The target was immunity protein 22 of a polymorphic toxin system from Bacillaceae.

Target sequence: MNTNELRVWAEMHNIEKETIDGFWYYIKSFEEEEGEPFFEGNIDKDKLELTLNGVGLFIDAWSKDSYFQFGFDYVISYLPVIYKGQNLGTYKMFFKLDGEIFDDTFSPF

Starting minibinder sequence: HLTPAEILEELIAEVEAALRRSPDEEEALELARRYFADNPKVAWLVPRSIRNAFYAVYRRNPNASKEEVRDHVIGALERLLARIRAEEEAERQ

A model of the two together, with the target as the first chain:
Amino acid sequence: MNTNELRVWAEMHNIEKETIDGFWYYIKSFEEEEGEPFFEGNIDKDKLELTLNGVGLFIDAWSKDSYFQFGFDYVISYLPVIYKGQNLGTYKMFFKLDGEIFDDTFSPF
Amino acid sequence: HLTPAEILEELIAEVEAALRRSPDEEEALELARRYFADNPKVAWLVPRSIRNAFYAVYRRNPNASKEEVRDHVIGALERLLARIRAEEEAERQ
Repeated sequence: MNTNELRVWAEMHNIEKETIDGFWYYIKSFEEEEGEPFFEGNIDKDKLELTLNGVGLFIDAWSKDSYFQFGFDYVISYLPVIYKGQNLGTYKMFFKLDGEIFDDTFSPF
Repeated sequence: HLTPAEILEELIAEVEAALRRSPDEEEALELARRYFADNPKVAWLVPRSIRNAFYAVYRRNPNASKEEVRDHVIGALERLLARIRAEEEAERQ
């Protein structure tokens, strides 16, 4: 699959919308489960800048004996979380090639 | 033919043993992915709960002991187990 085909795939599966929605669910889920704010300091969530930075196709299980892999190819979306010009971290969402979400993570900066 | 709750019970035991040796987040995540490979809905929730627990415990105390990390991660998984059991019970009625 070339990058033009990946772009069409990402539009077909609403990757940007799903990633942004997934970020808000991630934050809400954390705050409900841990009982504390996800971001330290008095972050005004209305001022967060959320723009999809990239989409990557990953060939997983390059060899049959790959350890610590999912065992299938997937797409990763990258959503930097910017607040007043500062990068707070990157939210990533993981998609099977049929569009099913199977993982997400946040890496603080 | 284990239910998601029964699989999570087995996973909790394995994660607890792993975290007793070392507070290794990636090892815990790999166990979760392996145990839930064929349960896509729960497969998403379980690694997220582990990641959130690790994030929270180290944010509260960057020098958290391995016992503190283990206790928090296991506590988070036990709370998730309770929610899954409740959902499975509701589906049977």

All structures and effects on binding described here were predicted by computation, and none was measured in a laboratory.

## Candidate 1

The binder variant with glutamate 30 to phenylalanine, arginine 48 to valine and alanine 53 to serine was predicted to bind worse than its parent, the starting design. In the parent, Arg48 on helix 3 lay against target Tyr26 and formed a salt bridge with target Asp104. Binder Ala53 grazed target Glu34, and binder Glu30 had no stable contact. The candidate could not be placed on the target with confidence, and no single mutation could be blamed. The parent was kept.

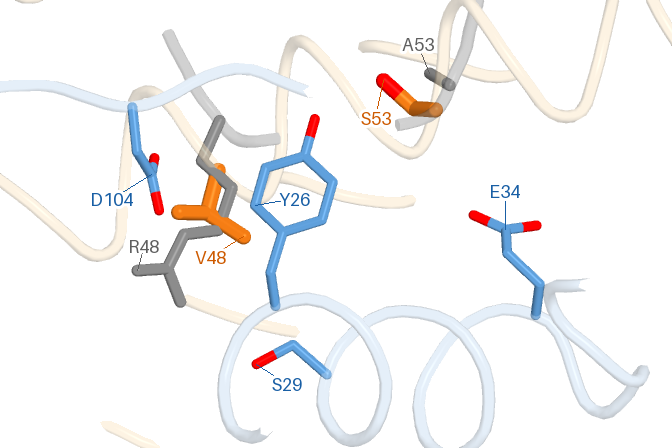
Arginine 48 to valine and alanine 53 to serine, with old side chains in gray, new ones in orange, and target Tyr26, Ser29, Glu34 and Asp104 in blue. Each close-up shows one of several predicted models, with close polar atoms joined by dashes; some don't hold up in repeat predictions, and the text doesn't count them.

## Candidate 2

Here proline 40 to isoleucine was examined, and predicted binding was essentially unaffected. The proline, on helix 3, only brushed target Glu100, and isoleucine found no lasting partner, so there was apparently little to lose. The mutation was not retained.

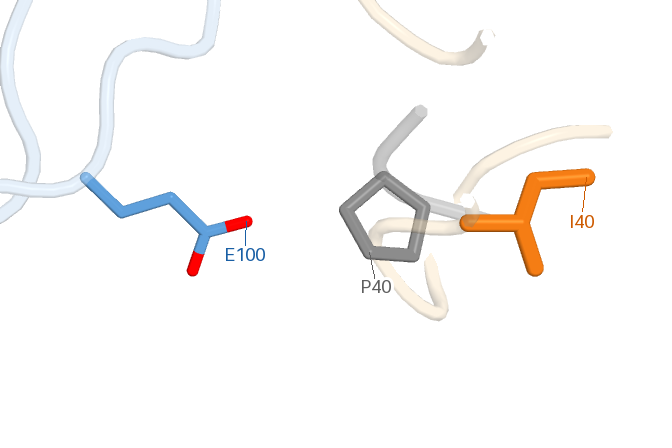
Proline 40 to isoleucine, near target Glu100.

## Candidate 3

With arginine 51 to valine and tyrosine 55 to serine, affinity was expected to decrease. Binder Arg51 had formed a salt bridge with target Asp103 and hydrogen bonds to Thr105 and the Asp104 backbone. One turn along helix 3, Tyr55 had rested against target Phe30, Phe38 and Pro108 and hydrogen-bonded to the Phe38 backbone. No reliable complex emerged, plausibly because the short replacements could supply neither the charge nor the aromatic surface. Both mutations were dropped.

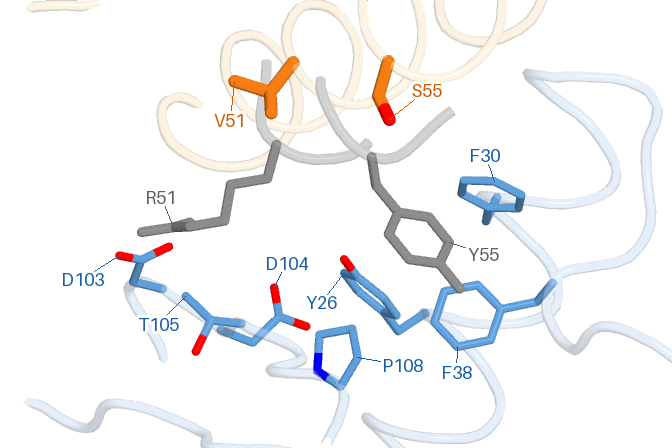
Arginine 51 to valine and tyrosine 55 to serine, with target Phe30, Phe38, Asp103, Asp104, Thr105 and Pro108.

## Candidate 4

Glutamate 30 to aspartate, arginine 51 to alanine and arginine 83 to valine gave, by prediction, a worse binder. Alanine could not preserve the salt bridge to target Asp103, nor valine the one from helix 4 to target Glu33. Removing positive charges opposite an acidic surface was a likely cause, but the binding mode was too uncertain to confirm it. The parent stood.

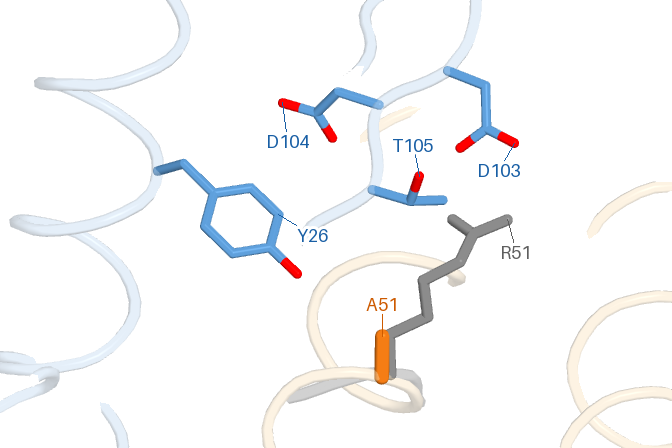
Arginine 51 to alanine, with target Tyr26, Asp103, Asp104 and Thr105.

## Candidate 5

Next came arginine 48 to histidine, which left computed binding about the same. Histidine still lay against target Tyr26, replaced the salt bridge to Asp104 with a hydrogen bond, and added packing and a hydrogen bond at Ser29. Elsewhere, binder Leu45 reached target Tyr25 and binder Arg79 paired with target Glu33. A sizeable polar side chain thus seemed sufficient at position 48, but the parent kept its arginine.

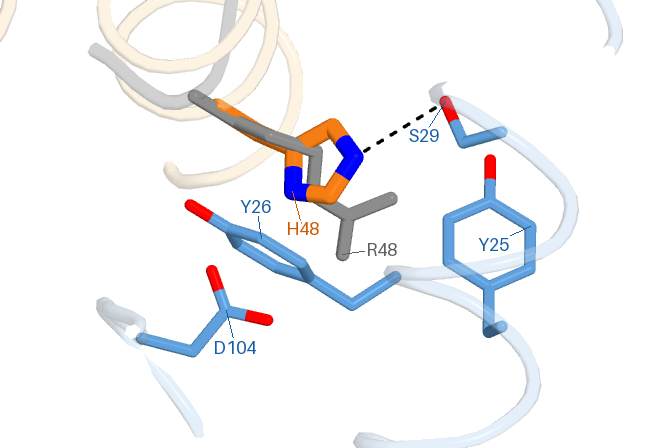
Arginine 48 to histidine, with target Tyr25, Tyr26, Ser29 and Asp104.

## Candidate 6

The asparagine 52 to phenylalanine variant was predicted to bind far better. The asparagine, on helix 3, had hydrogen-bonded to target Tyr26 and touched Phe30. Phenylalanine spread across the target helix, meeting Tyr26, Ser29, Phe30 and Glu33. Binder Ser49 gained a hydrogen bond to target Glu33 and binder Arg79 a salt bridge to target Glu34, while binder Arg48 lost its bridge to target Asp104.

Covering this aromatic patch with a nonpolar ring was probably worth more than the old hydrogen bond, for which water could compete. This candidate became the parent.

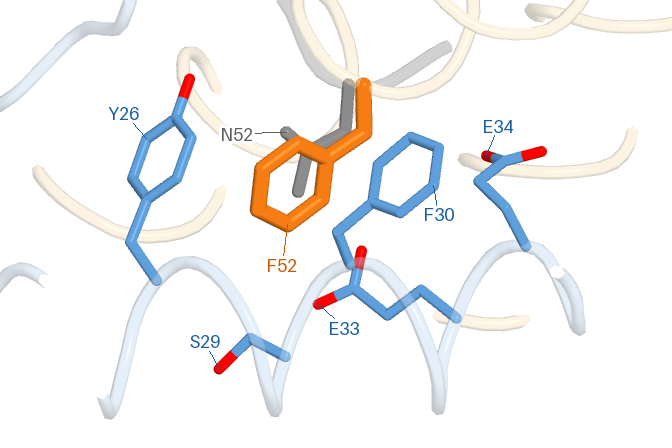
Asparagine 52 to phenylalanine, with target Tyr26, Ser29, Phe30, Glu33 and Glu34.

## Candidate 7

When phenylalanine 52 to leucine was examined, modelled binding was greatly diminished. Leucine still reached target Tyr26, Ser29 and Phe30 but not Glu33, which also lost its hydrogen bond from binder Ser49. Binder Arg79 switched from target Glu34 to Glu33. Since both side chains are hydrophobic, the comparison suggested that the size and flat face of the ring mattered. Phe52 stayed.

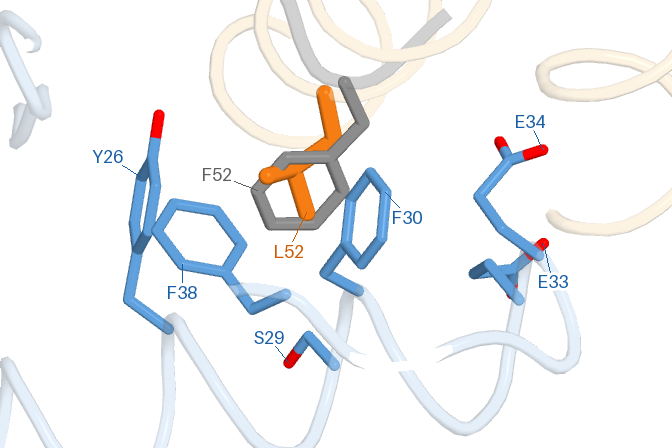
Phenylalanine 52 to leucine, with target Tyr26, Ser29, Phe30 and Glu33.

## Candidate 8

With glutamate 30 to glutamine and tryptophan 44 to methionine, affinity was expected to increase. Binder residue 30, on helix 2, lay against target Phe68 in both parent and candidate. On helix 3, methionine kept the tryptophan's packing along the target strand at Ile101, Phe102 and Asp103, but gave up its packing and hydrogen bond at Asp104. That aspartate regained its salt bridge with binder Arg48, and binder Glu26 met target Phe68, although binder Arg79 parted from target Glu34.

Flexible methionine may have left room for the arginine, or glutamine may have eased repulsion from the acidic target. The effects were not separated, and both mutations entered the new parent.

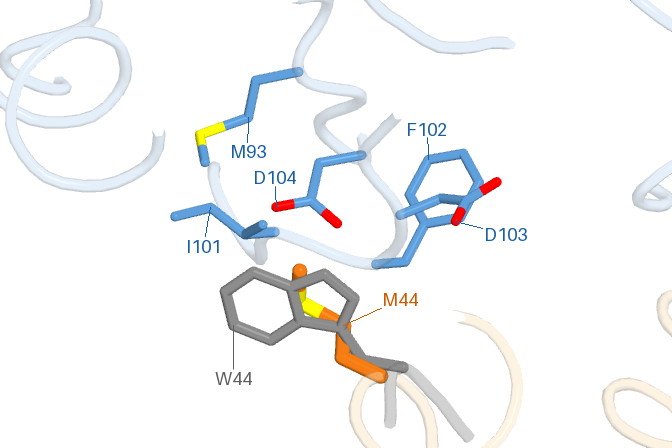
Tryptophan 44 to methionine, with target Met93, Ile101, Phe102, Asp103 and Asp104.

## Candidate 9

Arginine 33 to glutamate, methionine 44 to leucine and arginine 48 to glycine yielded a far worse predicted binder. Arg33, on helix 2, had leaned on target Phe70 and paired with Asp103, whereas glutamate merely skimmed target Gln69 and Phe70. Leucine retained only target Phe102, and glycine surrendered the contacts with target Tyr25, Tyr26 and Asp104. Thinner packing and lost charge pairing probably both contributed. None of the mutations was kept.

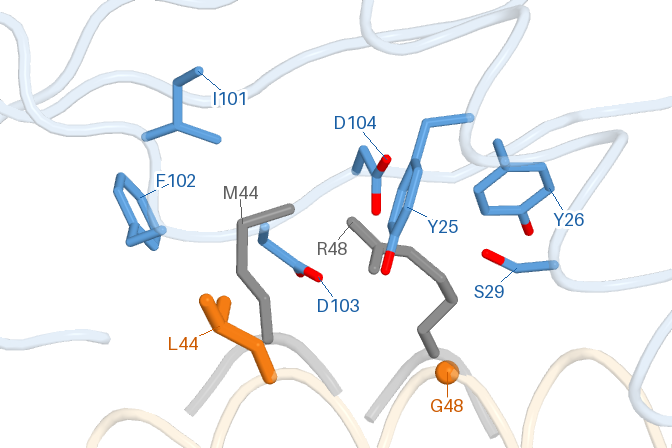
Methionine 44 to leucine and arginine 48 to glycine, with target Tyr25, Tyr26 and Ile101 through Asp104.

## Candidate 10

Alanine 5 to serine, alanine 13 to glutamate and alanine 37 to arginine together tended to leave predicted binding alone. The first two sites lay on helix 1 and the third in a loop, and none engaged the target consistently before or after mutation. The parent was unchanged.

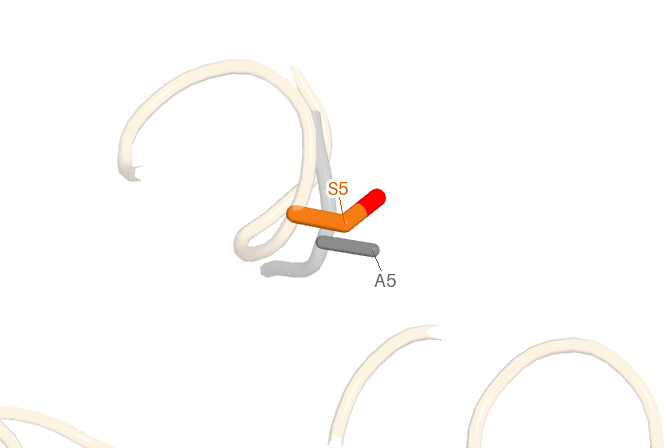
Alanine 5 to serine, with no target residue near enough to be drawn.

## Candidate 11

The methionine 44 to glycine variant was predicted to bind worse. Packing against target Ile101, Phe102 and Asp103 disappeared, and binder Arg48 shifted from target Tyr25 and Asp104 toward Ser29 and Glu33. This lone mutation suggested that the target strand needed a side chain to cover it, although glycine can also destabilize a helix. Met44 was retained.

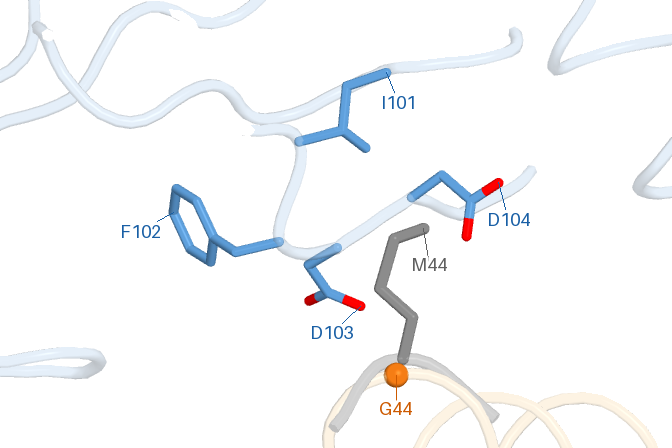
Methionine 44 to glycine, with target Ile101, Phe102, Asp103 and Asp104.

## Candidate 12

Here alanine 37 to arginine was examined with phenylalanine 52 to isoleucine, and computed binding was diminished. The loop residue remained without a stable partner. Isoleucine touched target Tyr26, Ser29 and Phe30, with Glu34 in place of Glu33. Hydrogen bonds from binder Ser49 to target Glu33 and from binder Tyr55 to the target Phe38 backbone were lost. Because Arg37 had been tolerated in candidate 10, isoleucine was the likelier cause. Neither was kept.

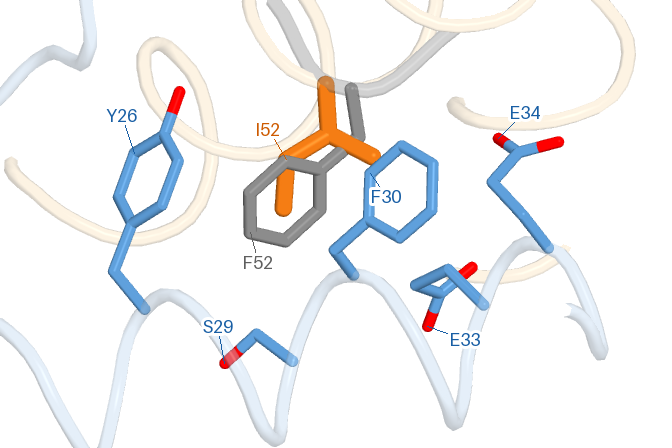
Phenylalanine 52 to isoleucine, with target Tyr26, Ser29, Phe30, Glu33 and Glu34.

## Candidate 13

With isoleucine 7 to threonine and phenylalanine 52 to isoleucine, affinity was expected to fall. Position 7, on helix 1, made no persistent target contact in either form. Binder Ile52 sat as in candidate 12, the same hydrogen bonds vanished, and binder Arg51 also lost its hydrogen bond to target Thr105. The repetition pointed to position 52, though an effect of threonine on the fold could not be excluded. The parent stood.

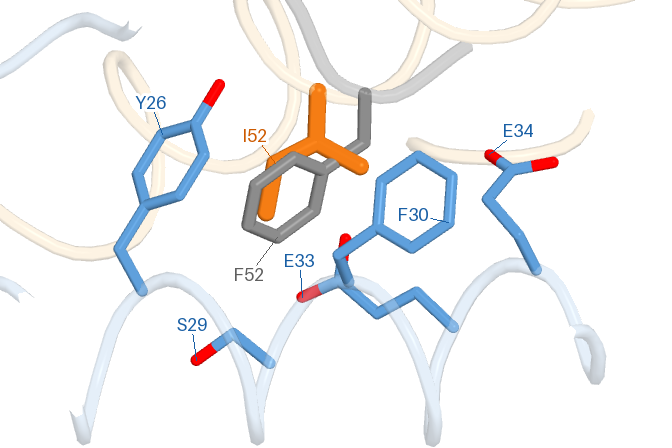
Phenylalanine 52 to isoleucine, beside target Tyr26, Ser29, Phe30, Glu33 and Glu34.

## Candidate 14

Proline 40 to histidine was, by prediction, a roughly neutral change. Neither side chain held a steady contact with the target from this site early in helix 3, consistent with the outcome for isoleucine in candidate 2. The candidate did not replace the parent.

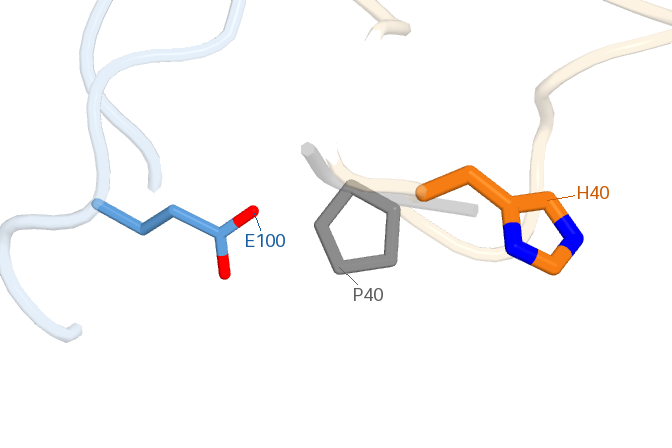
Proline 40 to histidine, near target Glu100.

## Candidate 15

Next came alanine 13 to glutamate, arginine 34 to lysine and phenylalanine 52 to isoleucine, which together worsened modelled binding. Binder positions 13 and 34 lacked stable target contacts throughout. Isoleucine again met target Glu34 instead of Glu33, and binder Arg51 and Tyr55 lost their hydrogen bonds to target Thr105 and the Phe38 backbone, respectively. The Tyr55 bond had failed in all three Ile52 candidates, suggesting that the branched side chain altered how the helix was seated. The mutations were discarded.

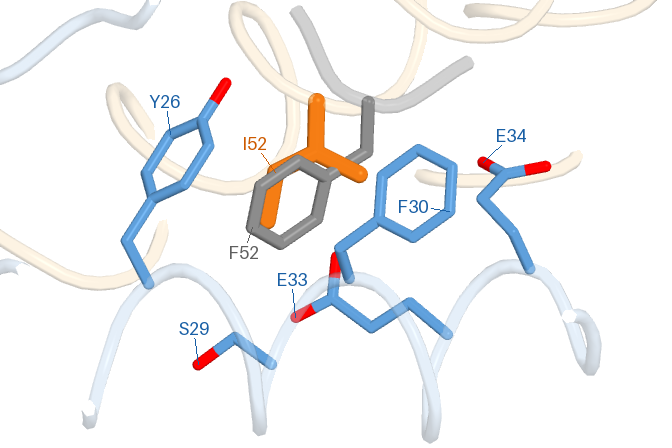
Phenylalanine 52 to isoleucine, facing target Tyr26, Ser29, Phe30, Glu33 and Glu34.

## Candidate 16

The variant with arginine 51 to tyrosine, alanine 53 to histidine and tyrosine 55 to tryptophan was predicted to bind far worse. No dependable arrangement of the complex was found, so any explanation rested on the parent. Tyrosine could not reproduce the arginine's salt bridge to target Asp103, histidine added bulk near target Glu34, and tryptophan may have fitted poorly against target Phe30, Phe38 and Pro108. The parent was kept.

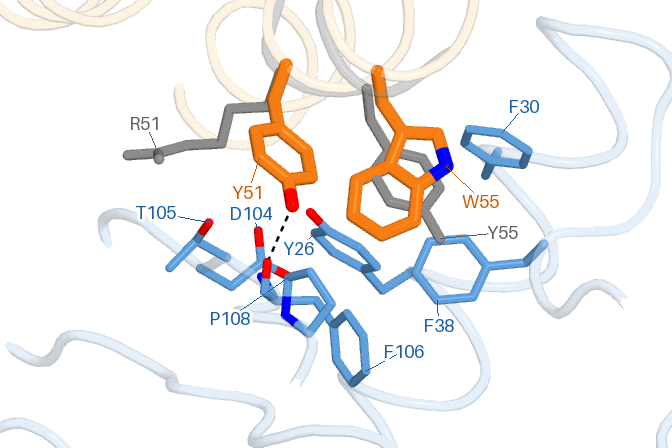
Tyrosine 55 to tryptophan and arginine 51 to tyrosine, with target Phe30, Phe38, Asp104, Thr105 and Pro108.

## Candidate 17

Here proline 40 to histidine, proline 47 to serine and serine 49 to arginine were examined, and predicted binding was enhanced. Binder His40 now lay against target Phe72 and hydrogen-bonded to Lys96. Binder Ser47, like the proline, only grazed target Asp103. Binder Arg49 replaced a hydrogen bond to target Glu33 with packing and a salt bridge. Meanwhile, binder Phe52 lost contact with that glutamate, and binder Glu26 with target Phe68.

Histidine alone had been neutral, so its new contacts apparently depended on the accompanying mutations. Removing a proline within helix 3 may have repositioned it, and the added charge pair may also have helped. All three mutations were carried forward.

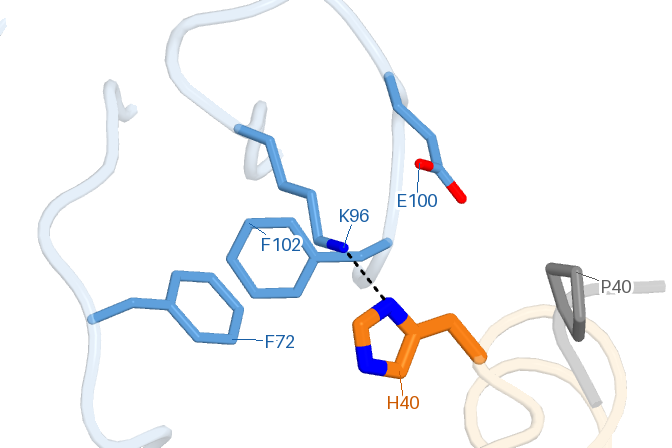
Proline 40 to histidine, with target Phe72, Lys96, Glu100 and Phe102.

## The resulting design

Candidate 17 was the best design overall, with a confidently modelled interface and far better predicted binding than the start. It had acquired Gln30, His40, Met44, Ser47, Arg49 and Phe52.

Final sequence: HLTPAEILEELIAEVEAALRRSPDEEEALQLARRYFADNHKVAMLVSRRIRFAFYAVYRRNPNASKEEVRDHVIGALERLLARIRAEEEAERQ

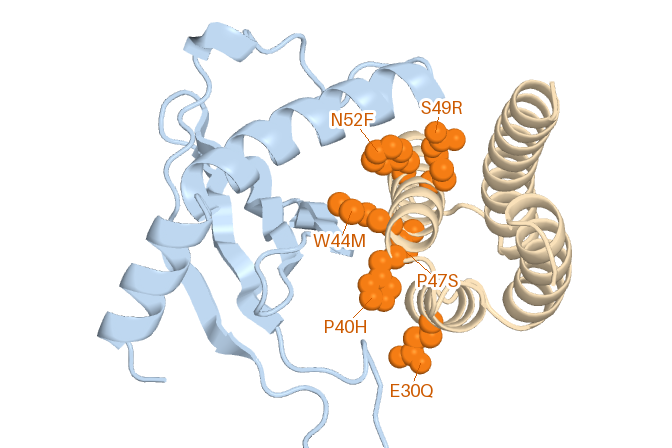
The whole final complex, with the target in pale blue, the binder in pale orange and side chains that differ from the start as orange spheres.

The predictions favored a binder whose helix 3 covered the target's nonpolar patches. The clearest preference was for phenylalanine at position 52, against target Tyr26 and Phe30. Beside it, binder Tyr55 covered target Phe30, Phe38 and Pro108, while a long hydrophobic side chain at position 44, methionine in the best design, covered target Ile101 and Phe102.

Around this core, the favored designs met the target's acidic residues with positive charge. Binder Arg33 and Arg51 paired with target Asp103, and binder Arg48, for which histidine could substitute, with target Asp104. Binder Arg49, Arg59, Arg60, Arg79 and Arg83 engaged the cluster of target Glu33, Glu34, Glu36 and Glu40, although their individual contributions were not tested.

The predictions argued against leucine, isoleucine or asparagine at binder position 52 and glycine at 44. Less directly, because the mutations came in groups, they also argued against small residues at 48, a negative charge at 33, and replacing Arg51 or Tyr55.